Client: This site on a DUF4219 domain-containing protein from Polyporales mixes greasy and aromatic side chains with lysines, arginines and serines. How can a 77-residue minibinder cover the greasy parts without stranding the polar ones?

The target sequence is MAPGPAAFPKLSNRNYQQWHLDMEARLRTIAALRIVKGQESRPSFTEPLDAGERRDLRDFDNRRDLAAGEIWGCVEREQQTHLEAIRDDPEAMWVKLESVHMQKHPGTRFNTYNALLSFSKLEDESLSSLSTRASQLKSDMKAL

The starting binder is SIIEELYAVKEKYREAAITGKYTEKEQDELLDEFRAEFVKVFSEGYDNGELSYSDQHEQNIKFLDVIMFMAAELQKQ

Structure prediction before any mutation:
């Protein structure tokens, strides 16, 4: 985690809720939270641009780039794999991390719960067979 | 916390597989007991909003890890 106004643990699989609060606070300090949440859009001006309009575009683009950098730098390496293809788009990064880490997602919720509820040793199944099935399910879940 | 309770359930059954001696029927019962107790605690945490999606995903993987561990220990008998 890069030094900043307040250091906090990088995003892992165990701390999304606290990280989200801390990251929102950091994004506020660089005036980029509204950009990341999709509440502030890049200004749209008619060419030719005057000096004020060019400044406004640079200001927006700089804040957007800072947001992407802050998010990237404040997540653990494993989380960076989710973001590689979208690392210069802070709104997409934010939405992606939310979708990966949010508690309630109907399809994901059902699949997660169903794996626990439906997994049991089968009648006449060897312990080796049980272990193999568990290992395969674990591999399938990690690929998600 | 729910995570601490899930950890305690996992450790209880890891230890039971290491220390106990079981018939085949009792092995089946032990595995079923682990699943039932784990699911009960998991369900409580889920229903109460105490488990993020990441926690749920991780705990499912850990459940399977304990199943594999127990199978290996019980096979030594």
């Amino acid at each position: 985690m890069a030094p900043g106004p307040a250091a906090f643990p990088k995003l892992s699989n165990r701390n999304y809720q606290q990280w989200h609060l801390d990251m929102e606070a950091r994004l506020r300090t660089i005036a980029a939270l509204r950009i990341v949440k999709g509440q502030e859009s890049r200004p749209s001006f008619t060419e030719p641009l005057d000096a004020g309009e060019r400044r406004d575009l640079r200001d927006f683009d700089n804040r957007r780039d800072l947001a992407a950098g802050e998010i990237w730098g404040c997540v653990e390496r494993e989380q960076q794999t989710h973001l590689e293809a979208i690392r210069d788009d802070p709104e997409a990064m934010w939405v992606k991390l939310e979708s990966v880490h949010m508690q309630k997602h109907p399809g994901t919720r059902f699949n997660t719960y169903n794996a626990l509820l439906s997994f049991s040793k089968l009648e006449d199944e060897s312990l080796s067979s049980l272990s193999t099935r568990a290992s395969q399910l674990k591999s399938d879940m990690k690929a998600l | 916390s729910i995570i601490e309770e899930l950890y305690a359930v996992k450790e209880k059954y890891r230890e039971a597989a290491i220390t106990g001696k079981y018939t085949e029927k009792e092995q089946d019962e032990l595995l079923d007991e682990f699943r039932a107790e784990f699911v009960k605690v998991f369900s409580e945490g889920y229903d109460n909003g105490e488990l993020s999606y990441s926690d749920q995903h991780e705990q499912n993987i850990k459940f399977l890890d304990v199943i594999m561990f127990m199978a290996a220990e019980l096979q030594k008998q």

Consultant: Every structure and binding effect here is a computational prediction, not a measurement. Interface residues numbered 100 and above are the target's, and all substitutions are in the binder. At the start, the binder's second helix lies against Y113, L116 and L117, while its third runs past M141 and K138 toward L127. Each variant is compared with the incumbent, the best design so far.

Client: What do F42L in the second helix and N60M and A71E in the third do?

Consultant: The variant ranks far lower. F42 originally rests on Y113 and L116, N60 meets T112, L116 and M141, and A71 grazes L127 and S131. No reliable pose emerges afterward, so the contacts cannot tell us why.

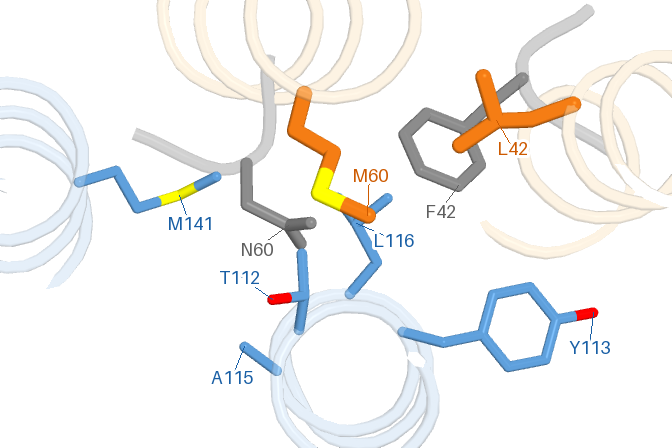
N60M and F42L near T112, Y113, L116 and M141, with old side chains gray, new ones orange and target residues blue. Throughout, dashed lines are the polar contacts of just the one model drawn; the text goes by what most predictions agree on, which may be fewer bonds.

Client: And S52T, in the loop between those helices, with N60I and M68I in the third helix?

Consultant: Predicted binding is greatly improved, making this the incumbent. I60 keeps the asparagine's neighbors, T112, L116 and M141, and plausibly suits that largely nonpolar patch better. T52 gains contact with V100. I68 holds A134 and S135 but leaves S131, while I67 reaches A134. The credit belongs to the set.

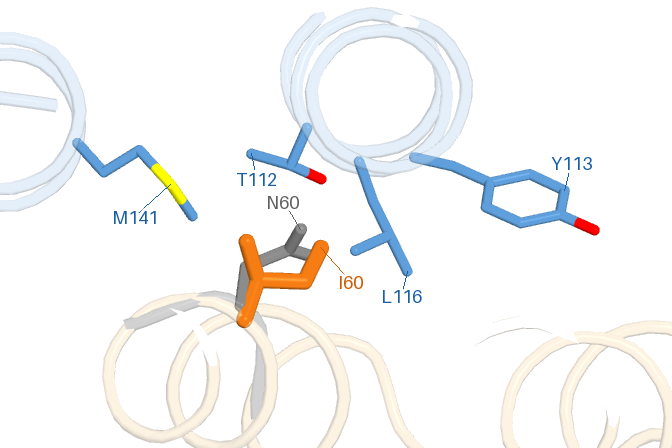
N60I beside target T112, L116 and M141, with the old binder laid onto the new pose.

Client: What about F42I, E50R in the loop, and Y53R in the third helix?

Consultant: Together they are computed to be strongly unfavorable. I42 loses L116 and only brushes Y113, perhaps lacking the ring's reach. Y53 lay against R109, which R53 hardly meets, possibly because like charges repel. Position 50 contributes little contact either way.

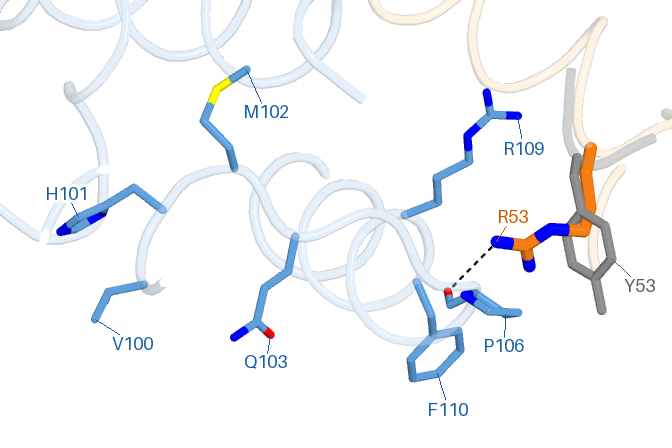
Y53R near target Q103, P106, R109 and F110.

Client: How do D47F in the second helix and H57V and L74F in the third fare?

Consultant: They rank higher, and all are carried forward. F47 settles against Y113 and F74 against L127, where the old residues scarcely touched. V57 gives up histidine's hydrogen bond to the M141 backbone but contacts both M141 and L144, and Q56 gains a hydrogen bond to T112. Wider nonpolar coverage is a likely explanation.

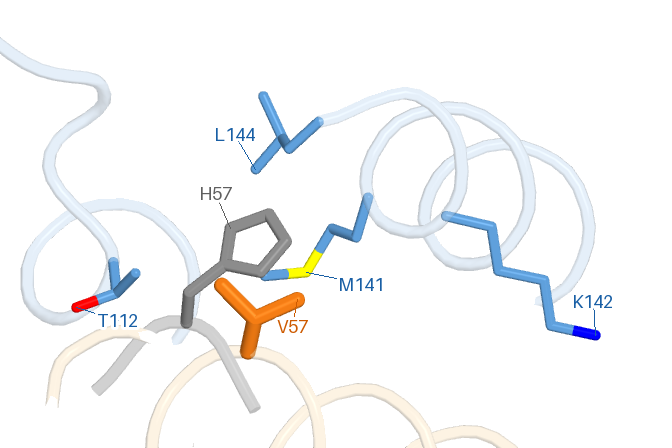
H57V with target T112, M141, K142 and L144.

Client: Suppose we take R35D in the second helix, with I61S and I68W in the third?

Consultant: That is expected to hurt badly. R35 donates hydrogen bonds to the backbone of L117 and F119, whereas the shorter D35 bonds to S120 instead. S61 largely gives up isoleucine's packing on K138, M141 and K142, and bulky W68 trades A134 and S135 for S131.

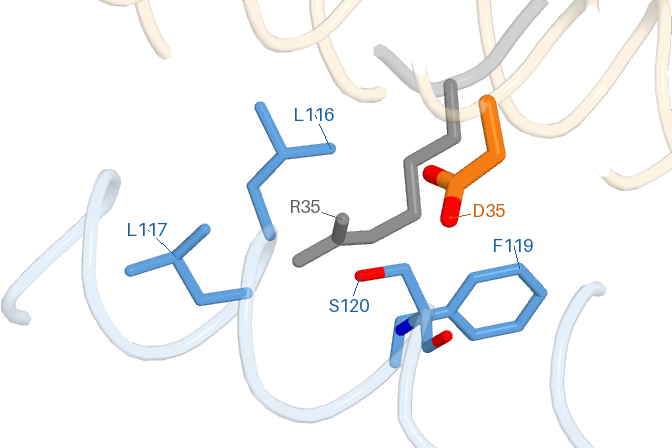
R35D next to target L117, F119 and S120.

Client: What happens with R35A, plus L64Q and A71L in the third helix?

Consultant: The combination is predicted to be very harmful. No dependable pose remains, so I can only reason from the incumbent. Alanine cannot make arginine's hydrogen bonds, glutamine brings an amide where L64 nestles among F119, A134, L137 and K138, and leucine may crowd A71's place against L127.

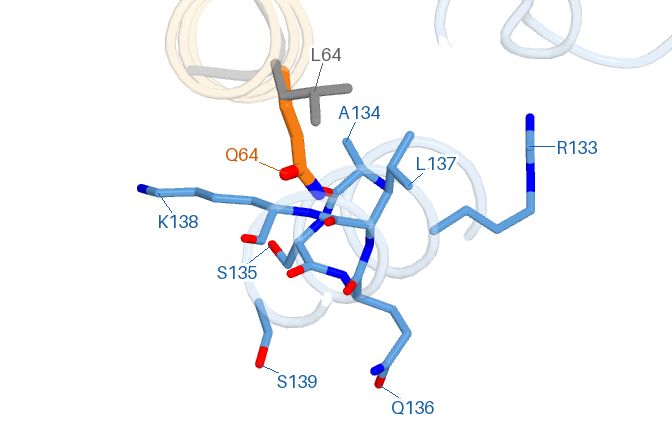
L64Q near target A134, L137 and K138, with the variant laid onto the earlier design's pose.

Client: And Y7D in the first helix, together with R35H, F47N and T52S?

Consultant: This variant ranks lower. H35 still bonds to the target backbone, at L116 and F119, but no longer lies against S120. N47 keeps little of the Y113 contact, which may matter, and S52 lets go of V100. Position 7 has no lasting target contact in either form.

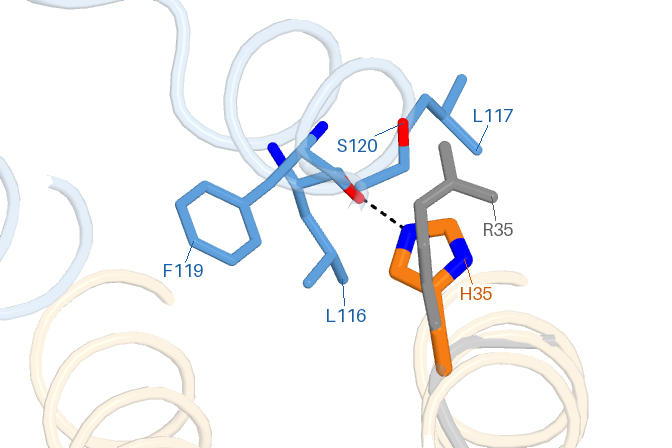
R35H alongside target L116, L117, F119 and S120.

Client: What of I60N, I61Y and F63V, all in the third helix?

Consultant: Predicted binding is sharply reduced. N60 bonds to the T112 backbone but loses L116, and Y61 bonds to K142 but loses M141. V63 still touches L116, while V57 slips off M141. The new hydrogen bonds apparently do not repay the lost nonpolar packing.

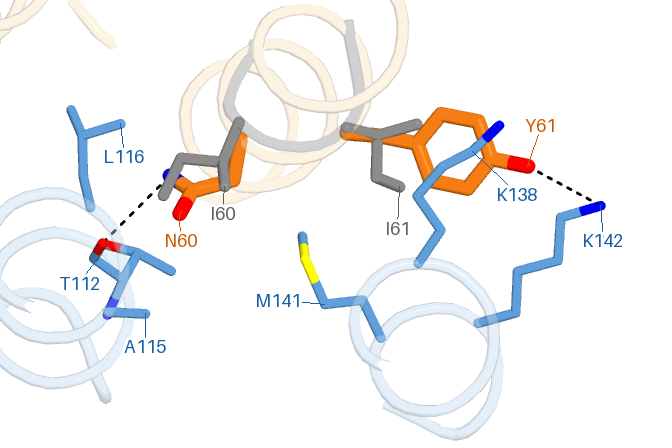
I60N and I61Y among target T112, L116, K138, M141 and K142.

Client: How about V39M and S43I in the second helix, with T52S?

Consultant: They are computed to be highly unfavorable, and the pose shifts. M39 moves from L116 to L117. I43 cannot make serine's hydrogen bond to Y113 and meets F110 instead, while S52 leaves V100. F47 also loses Y113, and Y53 and Q56 lose T112, suggesting that the larger side chains displace the binder.

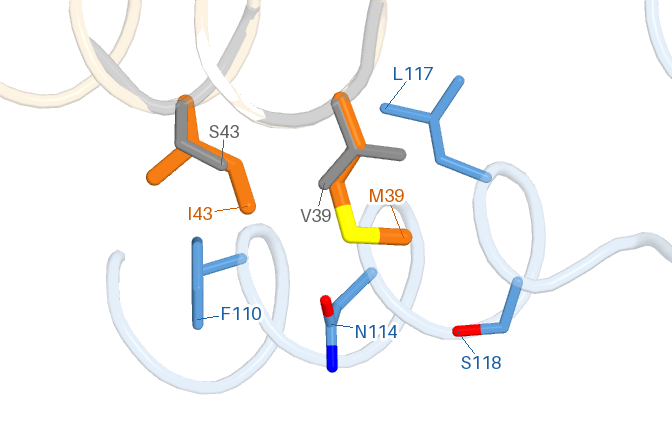
V39M and S43I near target F110, N114 and L117, with the old binder laid onto the new pose.

Client: What if T52S comes with V57I, Q59G and Q75E in the third helix?

Consultant: That set is predicted to be harmless, with about the same rank, so the incumbent stays. I57 exchanges L144 for T112 and keeps M141. E75 retains L127 but drops the hydrogen bond to S128, and position 59 has no persistent contact. S52 again loses V100, so that contact looks dispensable.

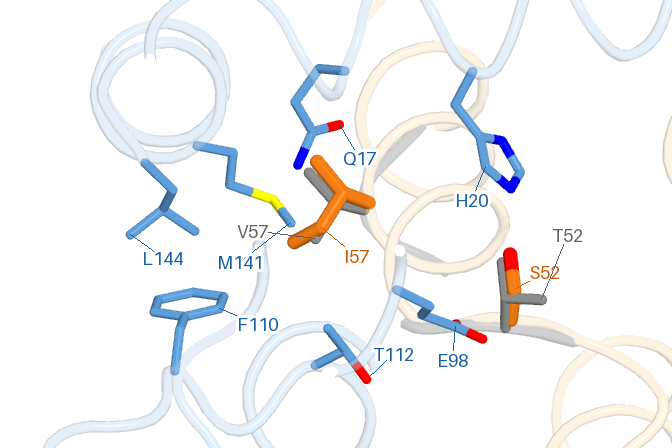
V57I and T52S with target residues including T112, M141 and L144, the old binder laid onto the new pose.

Client: And S43N and Y46W in the second helix, with A71Q?

Consultant: These are expected to hurt severely. In the incumbent, S43 and Y46 both lean on Y113, and A71 on L127. Each replacement is larger, so crowding is conceivable, but there is no trustworthy pose to show it.

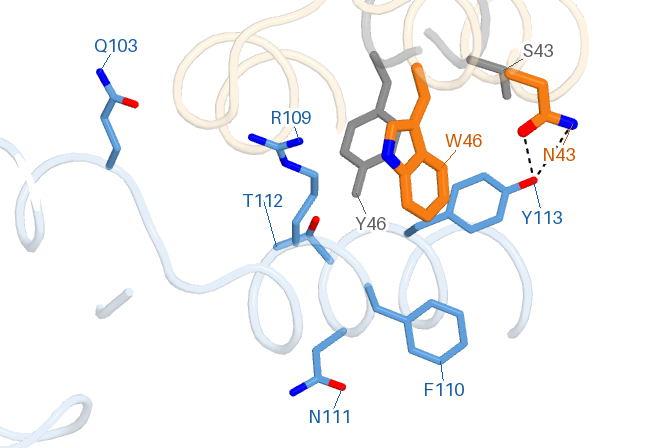
Y46W and S43N near target R109, F110 and Y113.

Client: What comes of D32E and F38Y in the second helix, with Y53F and V57I?

Consultant: Predicted binding is improved, and this becomes the incumbent. F53, lacking the hydroxyl, keeps R109 and T112 and swaps Q103 for T108. I57 again meets T112 and M141, although its earlier set brought no gain. E32 merely skims S120, Y38 loses L116, and R35 loses its bond to F119. The contacts do not clearly explain the improvement.

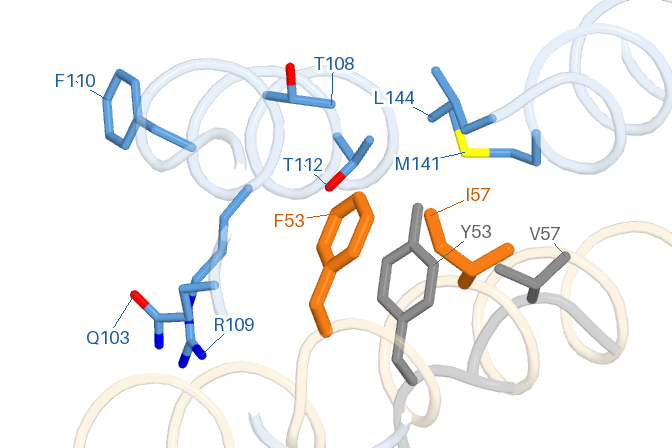
Y53F and V57I with target T108, R109, T112 and M141.

Client: What about F42S, F47Y and F63L?

Consultant: The result ranks far below the incumbent. The phenylalanines covered Y113, L116 and F119 between them, and none of the replacements holds a steady contact. S43 loses Y113 as well. Tyrosine keeps a ring at 47, so its detachment may reflect a wider loosening.

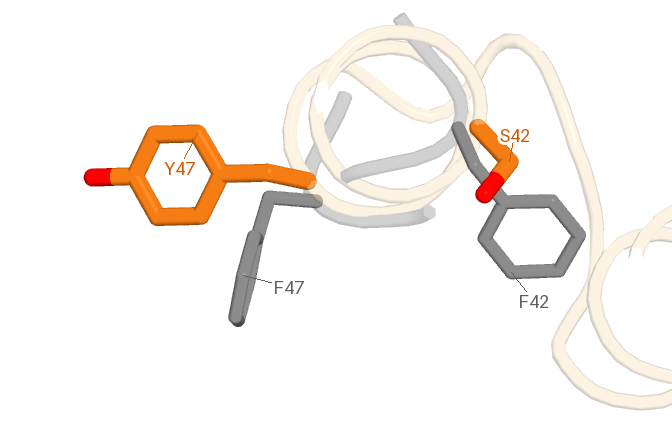
F42S and F47Y with the old binder laid onto the new pose and no target residue close enough to draw.

Client: And Q27E in the second helix, T52Y, and Q56N and I68H in the third?

Consultant: Predicted binding is much reduced. N56, a carbon shorter, loses the hydrogen bond to T112 and most contact with R109. The more polar H68 only grazes S131 and S135, where isoleucine fitted against A134 and S135. Positions 27 and 52 stay marginal, making them less likely causes.

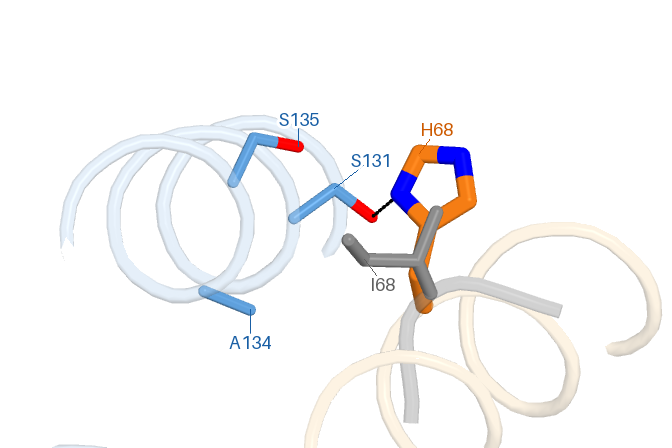
I68H beside target S131, A134 and S135.

Client: How do S43W, Q56E and I60N compare?

Consultant: They are predicted to be very harmful. W43 spreads over F110, Y113, N114 and L117, and E56 forms a salt bridge with R109, which sounds attractive. But the pose moves, V39 and F42 lose L116, and N60 gives up T112 and M141. New contacts seem a poor trade for the original fit.

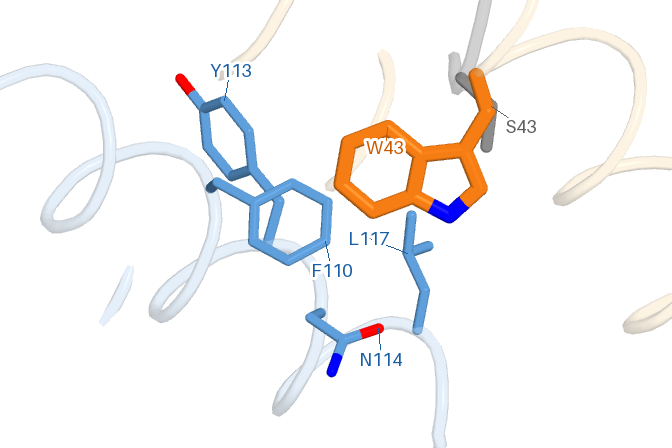
S43W with target F110, Y113, N114 and L117.

Client: What do R35H, E50L, I60M and Q75E do?

Consultant: The group is computed to be unfavorable. H35 bonds to the backbone of L116, L117 and F119 but loses S120. M60 keeps L116 and M141 while exchanging T112 for A115, and F53 loses T112 too, so weaker coverage there may contribute. L50 stays off the target, and E75 keeps L127 and bonds to the S128 backbone.

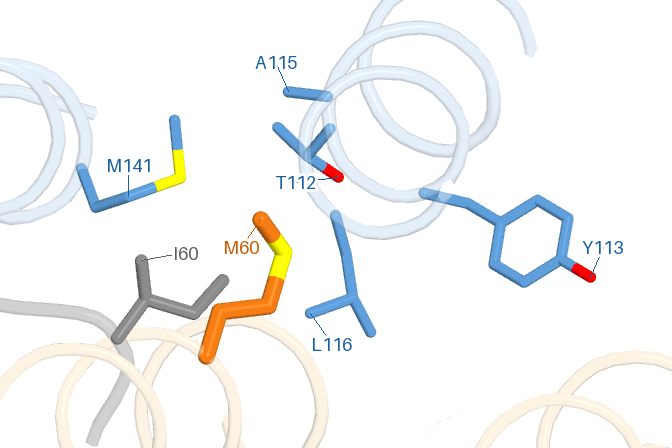
I60M among target T112, A115, L116 and M141.

Client: Which design is best overall, and what does this target want?

Consultant: The incumbent carrying D32E, F38Y, D47F, S52T, Y53F, H57I, N60I, M68I and L74F ranks far higher than the start, with a confidently predicted interface.

Its sequence is SIIEELYAVKEKYREAAITGKYTEKEQDELLEEFRAEYVKVFSEGYFNGELTFSDQIEQIIKFLDVIIFMAAEFQKQ

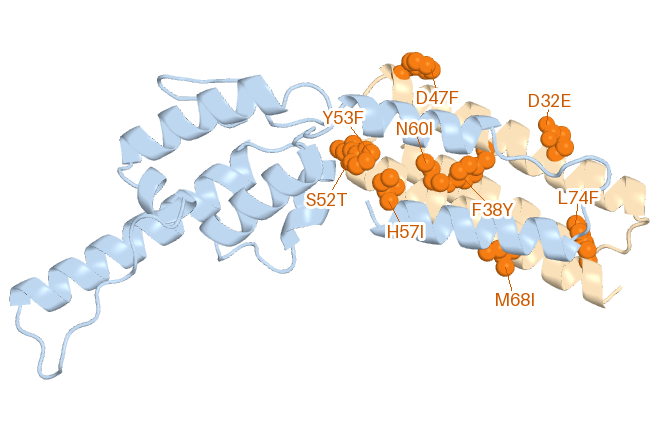
The whole final complex, with the target pale blue, the binder pale orange and side chains that differ from the start as orange spheres.

Consultant: Substitutions always came in groups, so individual preferences are inferences. The predictions favor a continuous nonpolar face: F42, F47 and F63 over Y113, L116 and F119, and F53 against T108, R109 and T112. They favor branched aliphatic side chains at 57, 60 and 61 around M141 and at 64 and 68 around A134, with F74 on L127.

Polar groups are favored where they have partners: R35 at the L117 backbone, S43 at Y113, Q56 at T112, and D28 and D65 in salt bridges with K121 and K138. The predictions argue against enlarging S43 or A71, removing the rings at 42 and 63, replacing R35, or putting polar residues at 60, 61, 64 or 68. They do not favor an extra hydrogen bond or salt bridge bought at the cost of nonpolar packing.